# Substitutions in a nanobody against an MmcQ/YjbR family protein

The target is an MmcQ/YjbR family DNA-binding protein: MSYEQVISKIVREEGVEHSTMMSTPCIRYKGQFMSMMFDRENALIIKVSADRVNELIAQGRGLEFNFTKKRFKEWVLIPLDYEADYESYIYEALEYAKTKA

The starting binder is a 123-residue nanobody: EVQLVESGGGLVQPGGSLRLSCAASGFNFGSSFLSWVRQAPGKGLEWVATIIQFMGEIDYVDSVQGRFTISRDNAKKSLYLQMNSLRAEDTAVYYCARRSILAPPDDVSKWKRGQGTLVTVSS

The two are predicted to dock like this:
Amino acid sequence: MSYEQVISKIVREEGVEHSTMMSTPCIRYKGQFMSMMFDRENALIIKVSADRVNELIAQGRGLEFNFTKKRFKEWVLIPLDYEADYESYIYEALEYAKTKA
Amino acid sequence: EVQLVESGGGLVQPGGSLRLSCAASGFNFGSSFLSWVRQAPGKGLEWVATIIQFMGEIDYVDSVQGRFTISRDNAKKSLYLQMNSLRAEDTAVYYCARRSILAPPDDVSKWKRGQGTLVTVSS
Repeated sequence: MSYEQVISKIVREEGVEHSTMMSTPCIRYKGQFMSMMFDRENALIIKVSADRVNELIAQGRGLEFNFTKKRFKEWVLIPLDYEADYESYIYEALEYAKTKA
Repeated sequence: EVQLVESGGGLVQPGGSLRLSCAASGFNFGSSFLSWVRQAPGKGLEWVATIIQFMGEIDYVDSVQGRFTISRDNAKKSLYLQMNSLRAEDTAVYYCARRSILAPPDDVSKWKRGQGTLVTVSS
């Protein structure tokens, strides 16, 4: 499923909403960041546990999200090559967000 | 195509101020790691500051912390560097640089940058 198809479905889940992060569209569960898509960069960001991030990177499914001094341990980039699995990944982010609410 | 055009450099006395500008095009401005890097005469490139627009995250090299301010104007697709309390050591060519959100951090010399703008801090 494309990101847009998934979010049209998942925002029907209790507590899930369209939101923004510094004017960039995203989805949140009860205020907790879940996911955003960068269409021109062809990548999905999801928030999951640090262990799951490391697992996805080791499997070749995910890339580190970081900048000069800081790595976001609970954020992982999923390339568009894995768009077929975006629904599953975004629902993982929802389950993780529920543990943080 | 990614294009970055720096401006606002010049000659300034120690303790003075300058504001650098960078006009950007050819990429998603809001989802990029946007940075200022500089090269002093006869030296390698040094990272100065980075802004991650969609997170509001900002970071500086220690030597400019508290004196320089990176900012952006999304409507104009422009990046800025306000430089205050300038020192002779700040003399360099300043470049606006972009790293893709997909790219891991690596050598700043490999980042896409413009032609640069010269800042000279001298008595």

The target site combines hydrophobic strand residues, including Met21, Met36, Phe38, Ile45 and Trp75, with loops carrying aromatic Phe65, Phe67 and Phe72 and charged Asp39 and Lys69.

All structures and outcomes here are computed, not measured. Numbering is sequential along each chain, with no antibody scheme. Every substitution is in the nanobody, whose binding loops are CDR1, CDR2 and CDR3.

Trial 1. Do isoleucine in place of Met55, histidine in place of Ser100, tryptophan in place of Ile101 and leucine in place of Pro105 push predicted affinity up or down? Prediction: down. Neither the start nor this variant docks reliably, so contacts cannot explain the drop.

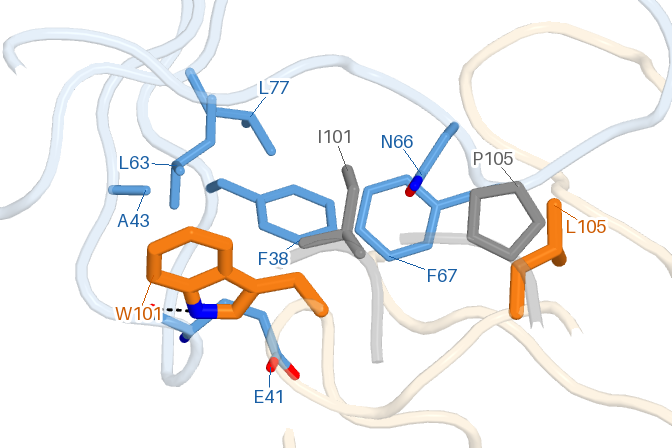
Trp101 and Leu105 near target Phe38, Leu63 and Phe67, with old side chains gray, new ones orange and target residues blue. These views use one predicted model apiece and draw its polar contacts as dashes; the description keeps to bonds found in a majority of the models.

Trial 2. With threonine in place of Ile58, should the nanobody bind better or worse? Prediction: about the same. This polar substitution in CDR2 leaves the binder's placement uncertain and is not kept.

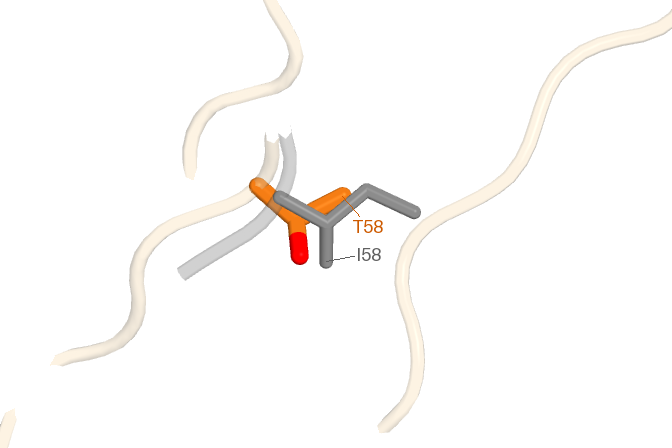
Threonine in place of Ile58, with no target residue close enough to draw.

Trial 3. What is the expected consequence of glycine in place of Met55 and arginine in place of Glu57? Prediction: reduced binding. CDR2 loses a side chain and reverses a charge, but no dependable structure shows which matters.

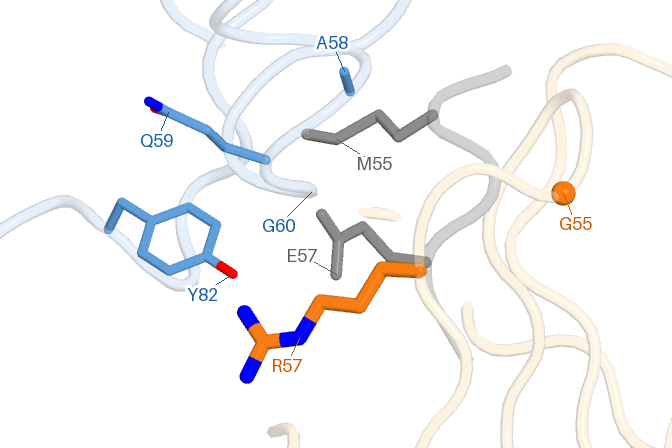
Gly55 and Arg57 near target Gln59 and Tyr82, with the old binder overlaid.

Trial 4. Is proline in place of Phe54 likely to hurt the interaction? Prediction: no, it probably stays the same. Docking is uncertain with or without this CDR2 aromatic ring, and the start remains the best design so far.

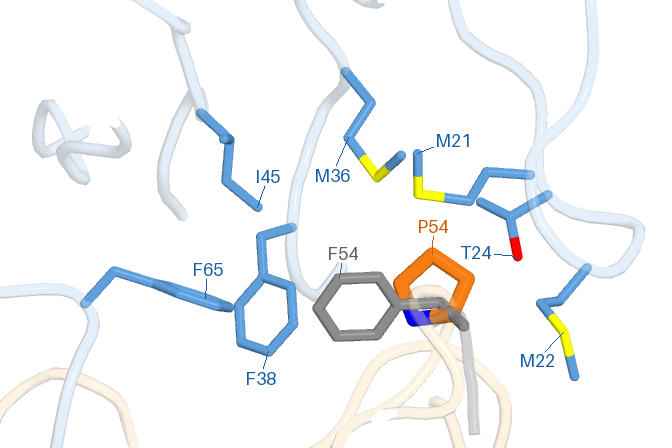
Proline in place of Phe54, near target Met21, Met36 and Phe38.

Trial 5. Is a stronger binder expected with isoleucine in place of Met55, aspartate in place of Gly56, threonine in place of Ile58 and valine in place of Ile101? Prediction: yes, stronger. A defined interface appears. In CDR2, Ile55 nestles against target Met21, Phe72 and Trp75, Asp56 meets target Met22, and Thr58 grazes target Thr68. In CDR3, Val101 rests against target Phe38, Asp39 and Phe67, with a backbone hydrogen bond to that aspartate. Branched hydrophobic side chains plausibly suit these aromatic patches, though no substitution can be credited alone. All four carry forward.

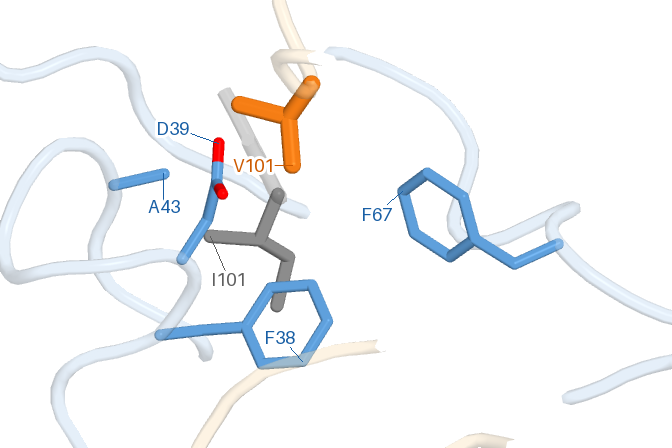
Valine in place of Ile101, near target Phe38, Asp39 and Phe67, with the old binder overlaid.

Trial 6. True or false: methionine in place of Gln53 and glycine in place of Leu102 weaken predicted binding? Prediction: false, it becomes far stronger. Gln53 has no stable partner, and Met53 only brushes target Met22. Leu102 leans on target Pro79, whereas Gly102 just reaches target Leu63. Binder Val101 also loses target Phe67. These contacts do not explain the gain. Both substitutions are kept.

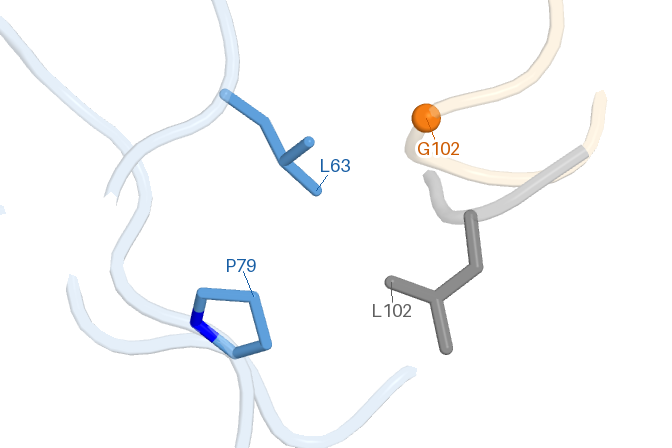
Glycine in place of Leu102, near target Leu63 and Pro79.

Trial 7. Which way does modelled affinity move with tryptophan in place of Phe33, leucine in place of Met53, proline in place of Phe54 and leucine in place of Ile55? Prediction: sharply down. Trp33 and Leu55 both gain contact with target Phe65, but Pro54 gives up the phenylalanine's hold on target Phe38, Ile45, Phe65 and Trp75. Binder Ile52 loses contacts too. Proline, neutral in trial 4, may cost more once there is a settled interface to disrupt, but its effect is not isolated.

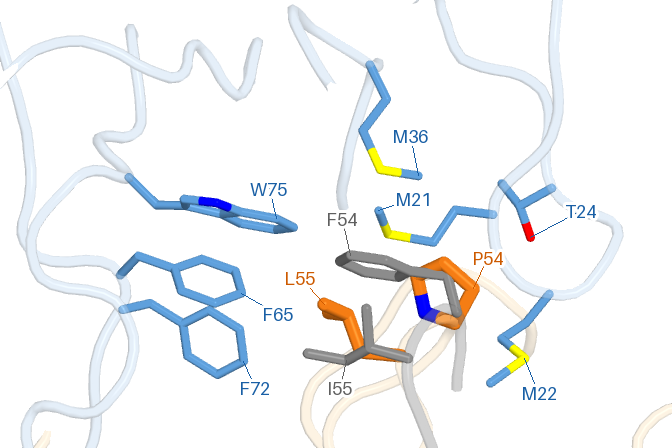
Pro54 and Leu55 near target Met21, Phe65 and Trp75.

Trial 8. Should binding be better or worse with proline in place of Phe33, serine in place of Ile52, and glycine in place of both Ile55 and Asp56? Prediction: far worse. The variant has no reliable placement. It removes Phe33's packing against target Phe38 and Phe67, and both isoleucines' contacts with target aromatics, probably leaving too little hydrophobic surface.

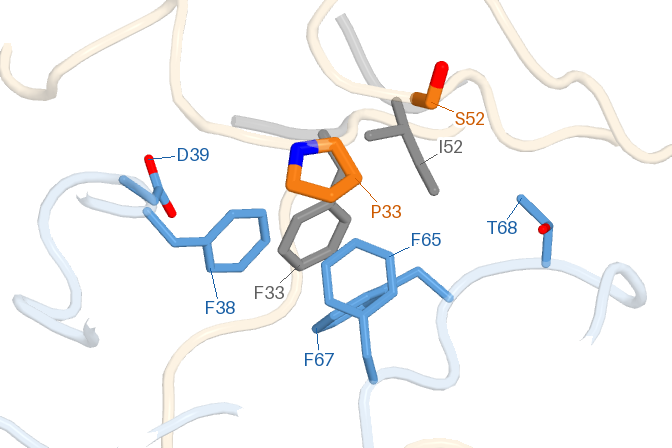
Pro33 and Ser52 overlaid on the earlier pose, near target Phe38, Phe65 and Phe67.

Trial 9. What does serine in place of Met53 do to computed binding? Prediction: it greatly reduces it. Docking becomes uncertain, which methionine's glancing contact with target Met22 does not explain. A longer side chain may help shape CDR2.

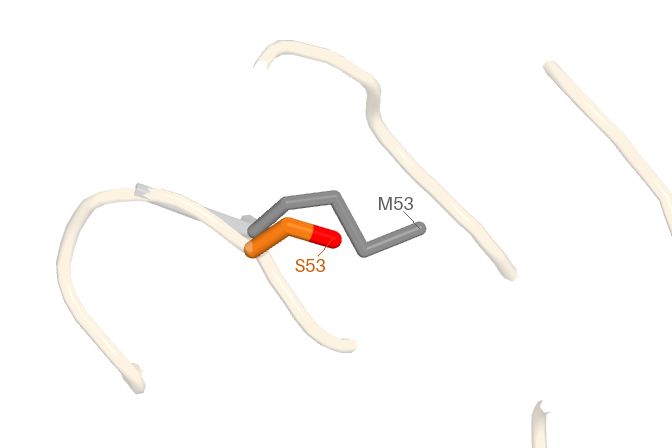
Serine in place of Met53, with no target residue close enough to draw.

Trial 10. Are aspartate in place of Ser31 and phenylalanine in place of Arg99 likely to hurt? Prediction: yes, badly. In the best design so far, Ser31 hydrogen-bonds to the backbone of target Asp39, while Arg99 hydrogen-bonds to target Asn66 and lies against target Phe67. The variant docks unconvincingly, perhaps because the aspartates repel or because phenylalanine's side chain cannot supply arginine's hydrogen bonds.

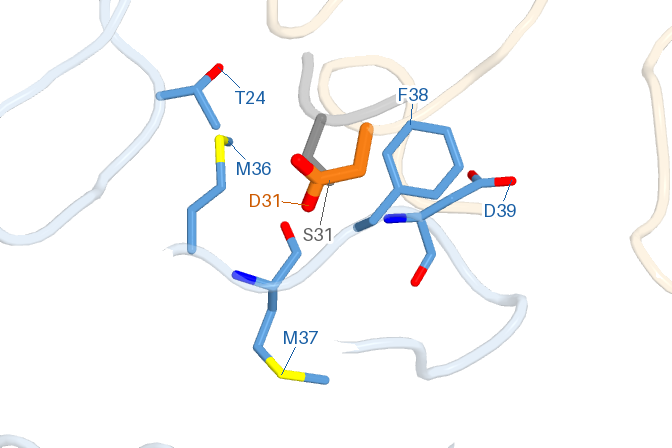
Asp31 overlaid on the earlier pose, near target Thr24, Met37 and Asp39.

Trial 11. Should arginine in place of Ser32 and glutamate in place of Val101 make a stronger binder? Prediction: no, a far weaker one. Ser32 hydrogen-bonds to target Asp39 and Val101 touches target Phe38, whereas the variant finds no clear placement. Arginine may be too bulky here, and glutamate ill suited to hydrophobic surroundings.

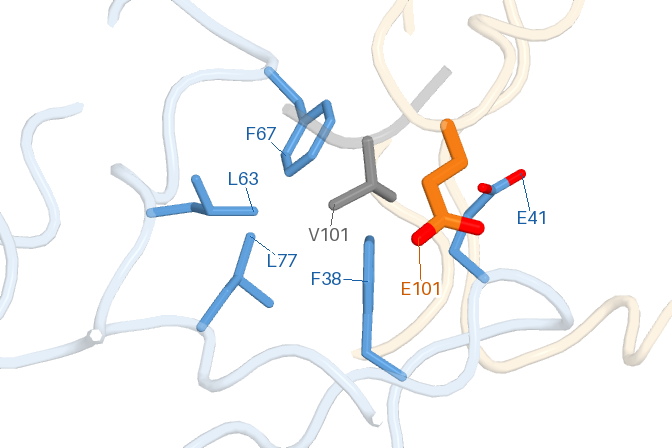
Glu101 overlaid on the earlier pose, near target Phe38, Glu41 and Leu77.

Trial 12. True or false: threonine in place of both Ser31 and Asp106, with serine in place of both Met53 and Ile55, weakens predicted binding? Prediction: true, greatly. No trustworthy interface remains. Losing Ile55's hydrophobic packing may contribute, but Ser53 alone already produces a large drop.

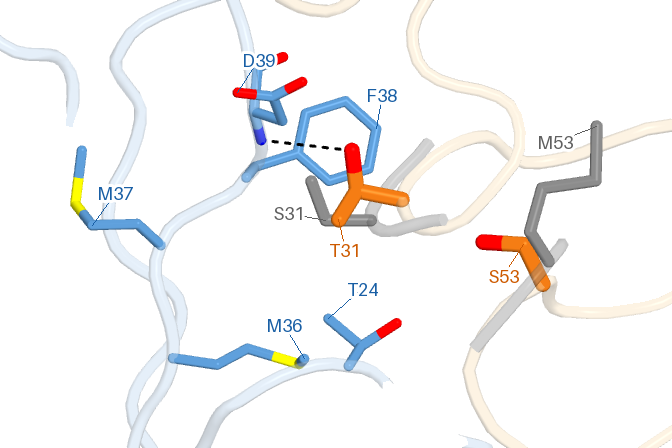
Thr31 and Ser53, with target Thr24, Phe38 and Asp39.

Trial 13. Does glycine in place of Arg98 push predicted affinity up or down? Prediction: up. Arg98, in CDR3, forms salt bridges with target Asp39 and Glu41. Glycine makes no lasting contact, while binder Val101 gains packing against target Asp39. Removing the long side chain may let the loop settle better, outweighing the lost bridges. Gly98 joins the best design so far.

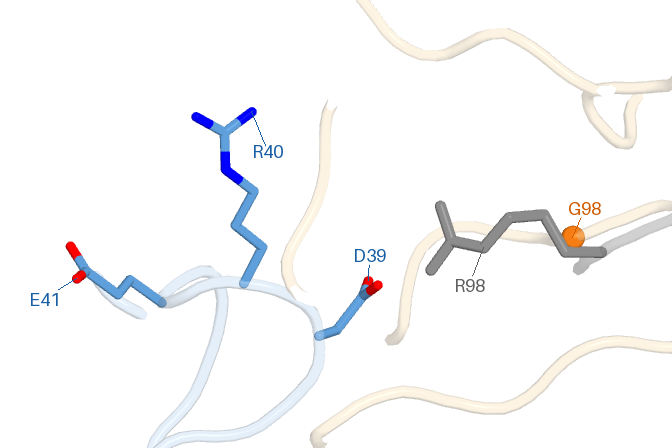
Glycine in place of Arg98, near target Asp39, Arg40 and Glu41.

Trial 14. Is better or worse binding expected with threonine in place of Asn28, leucine in place of Ser31, glutamine in place of Ile52 and glycine in place of Asp59? Prediction: much worse. The binder's position becomes uncertain. Plausible costs include Ile52's packing against target Phe65 and Thr68, and Asp59's salt bridge to target Lys69, though these cannot be separated.

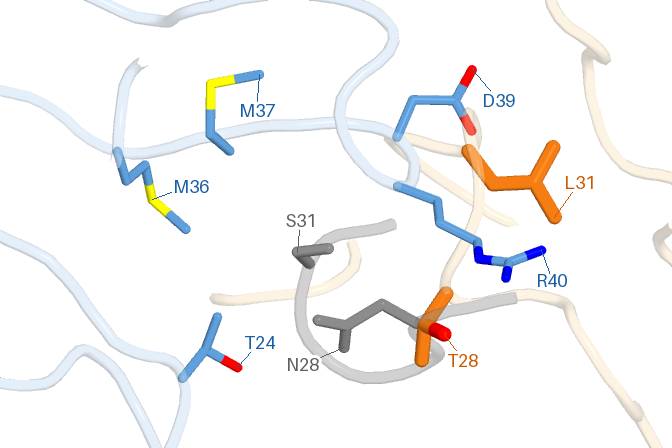
Leu31 and Thr28 overlaid on the earlier pose, near target Thr24, Asp39 and Arg40.

Trial 15. What is the modelled effect of tryptophan in place of Phe54 and glutamine in place of Glu57? Prediction: greatly reduced binding. Trp54 keeps phenylalanine's partners and adds target Thr24. Gln57 retains target Lys70 and Phe72 but loses glutamate's hydrogen bond and packing with target Thr68. Binder Asp56 and Arg99 also lose contacts. The larger ring may displace its neighbours, or the missing charge may matter beside the target's lysines.

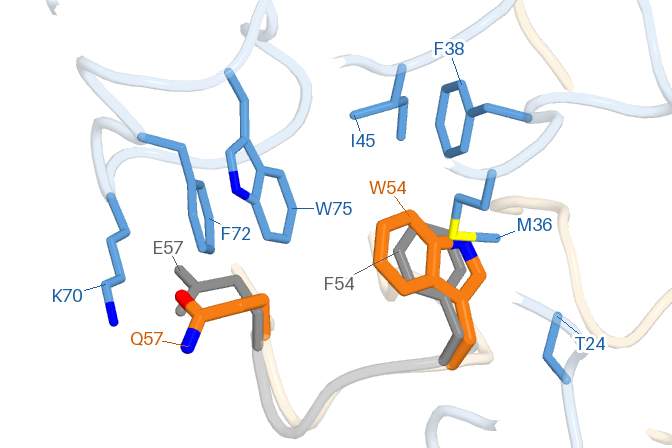
Trp54 and Gln57 near target Phe38, Lys70 and Trp75.

Trial 16. Are glutamine in place of Glu57 and histidine in place of Asp59 likely to harm the interaction? Prediction: yes, severely. The two acids grip the target loop around Thr68, Lys69 and Lys70, and without them docking is unreliable. Lost charge complementarity is a reasonable inference.

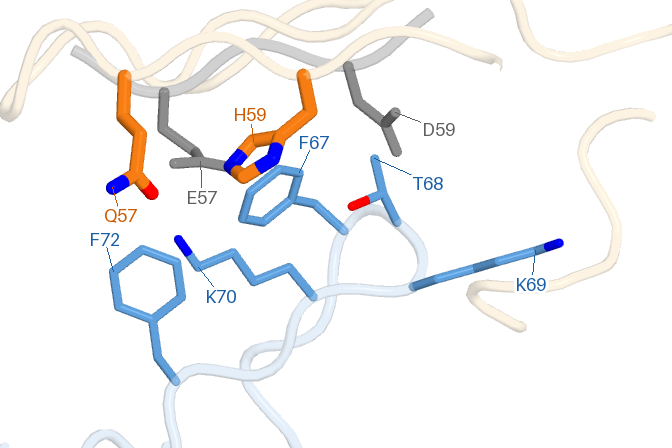
Gln57 and His59 near target Thr68, Lys69 and Lys70.

The overall best design comes from trial 13 and carries Met53, Ile55, Asp56, Thr58, Gly98, Val101 and Gly102. It has a confidently modelled interface and is predicted to bind far better than the start: EVQLVESGGGLVQPGGSLRLSCAASGFNFGSSFLSWVRQAPGKGLEWVATIIMFIDETDYVDSVQGRFTISRDNAKKSLYLQMNSLRAEDTAVYYCAGRSVGAPPDDVSKWKRGQGTLVTVSS

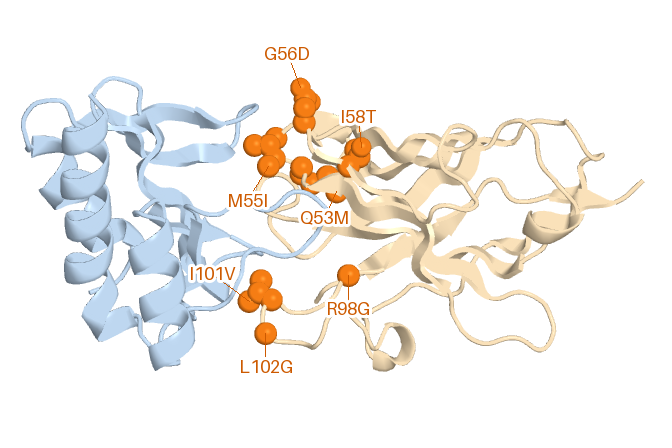
The final complex, with the target pale blue, the binder pale orange and side chains that differ from the start as orange spheres.

What does this target want? The predictions favor a hydrophobic centre: binder Phe54 against target Met21, Met36, Phe38, Ile45, Phe65 and Trp75, flanked by the binder's aromatic Phe33 and branched Ile52, Ile55 and Val101. Around it, they favor acidic binder residues at 57, 59 and 62 facing the target's lysine-bearing loop, a small Ser31 pairing backbones with target Asp39, and Arg99 hydrogen-bonding to target Asn66. Single substitutions support methionine over serine at binder position 53 and glycine over arginine at 98, although neither preferred residue makes much contact.

The predictions disfavor variants that resize binder Phe54, strip its hydrophobic neighbours, put a charge at 101 or neutralize the acids at 57 and 59. Those warnings come from combined substitutions, so each is less certain on its own.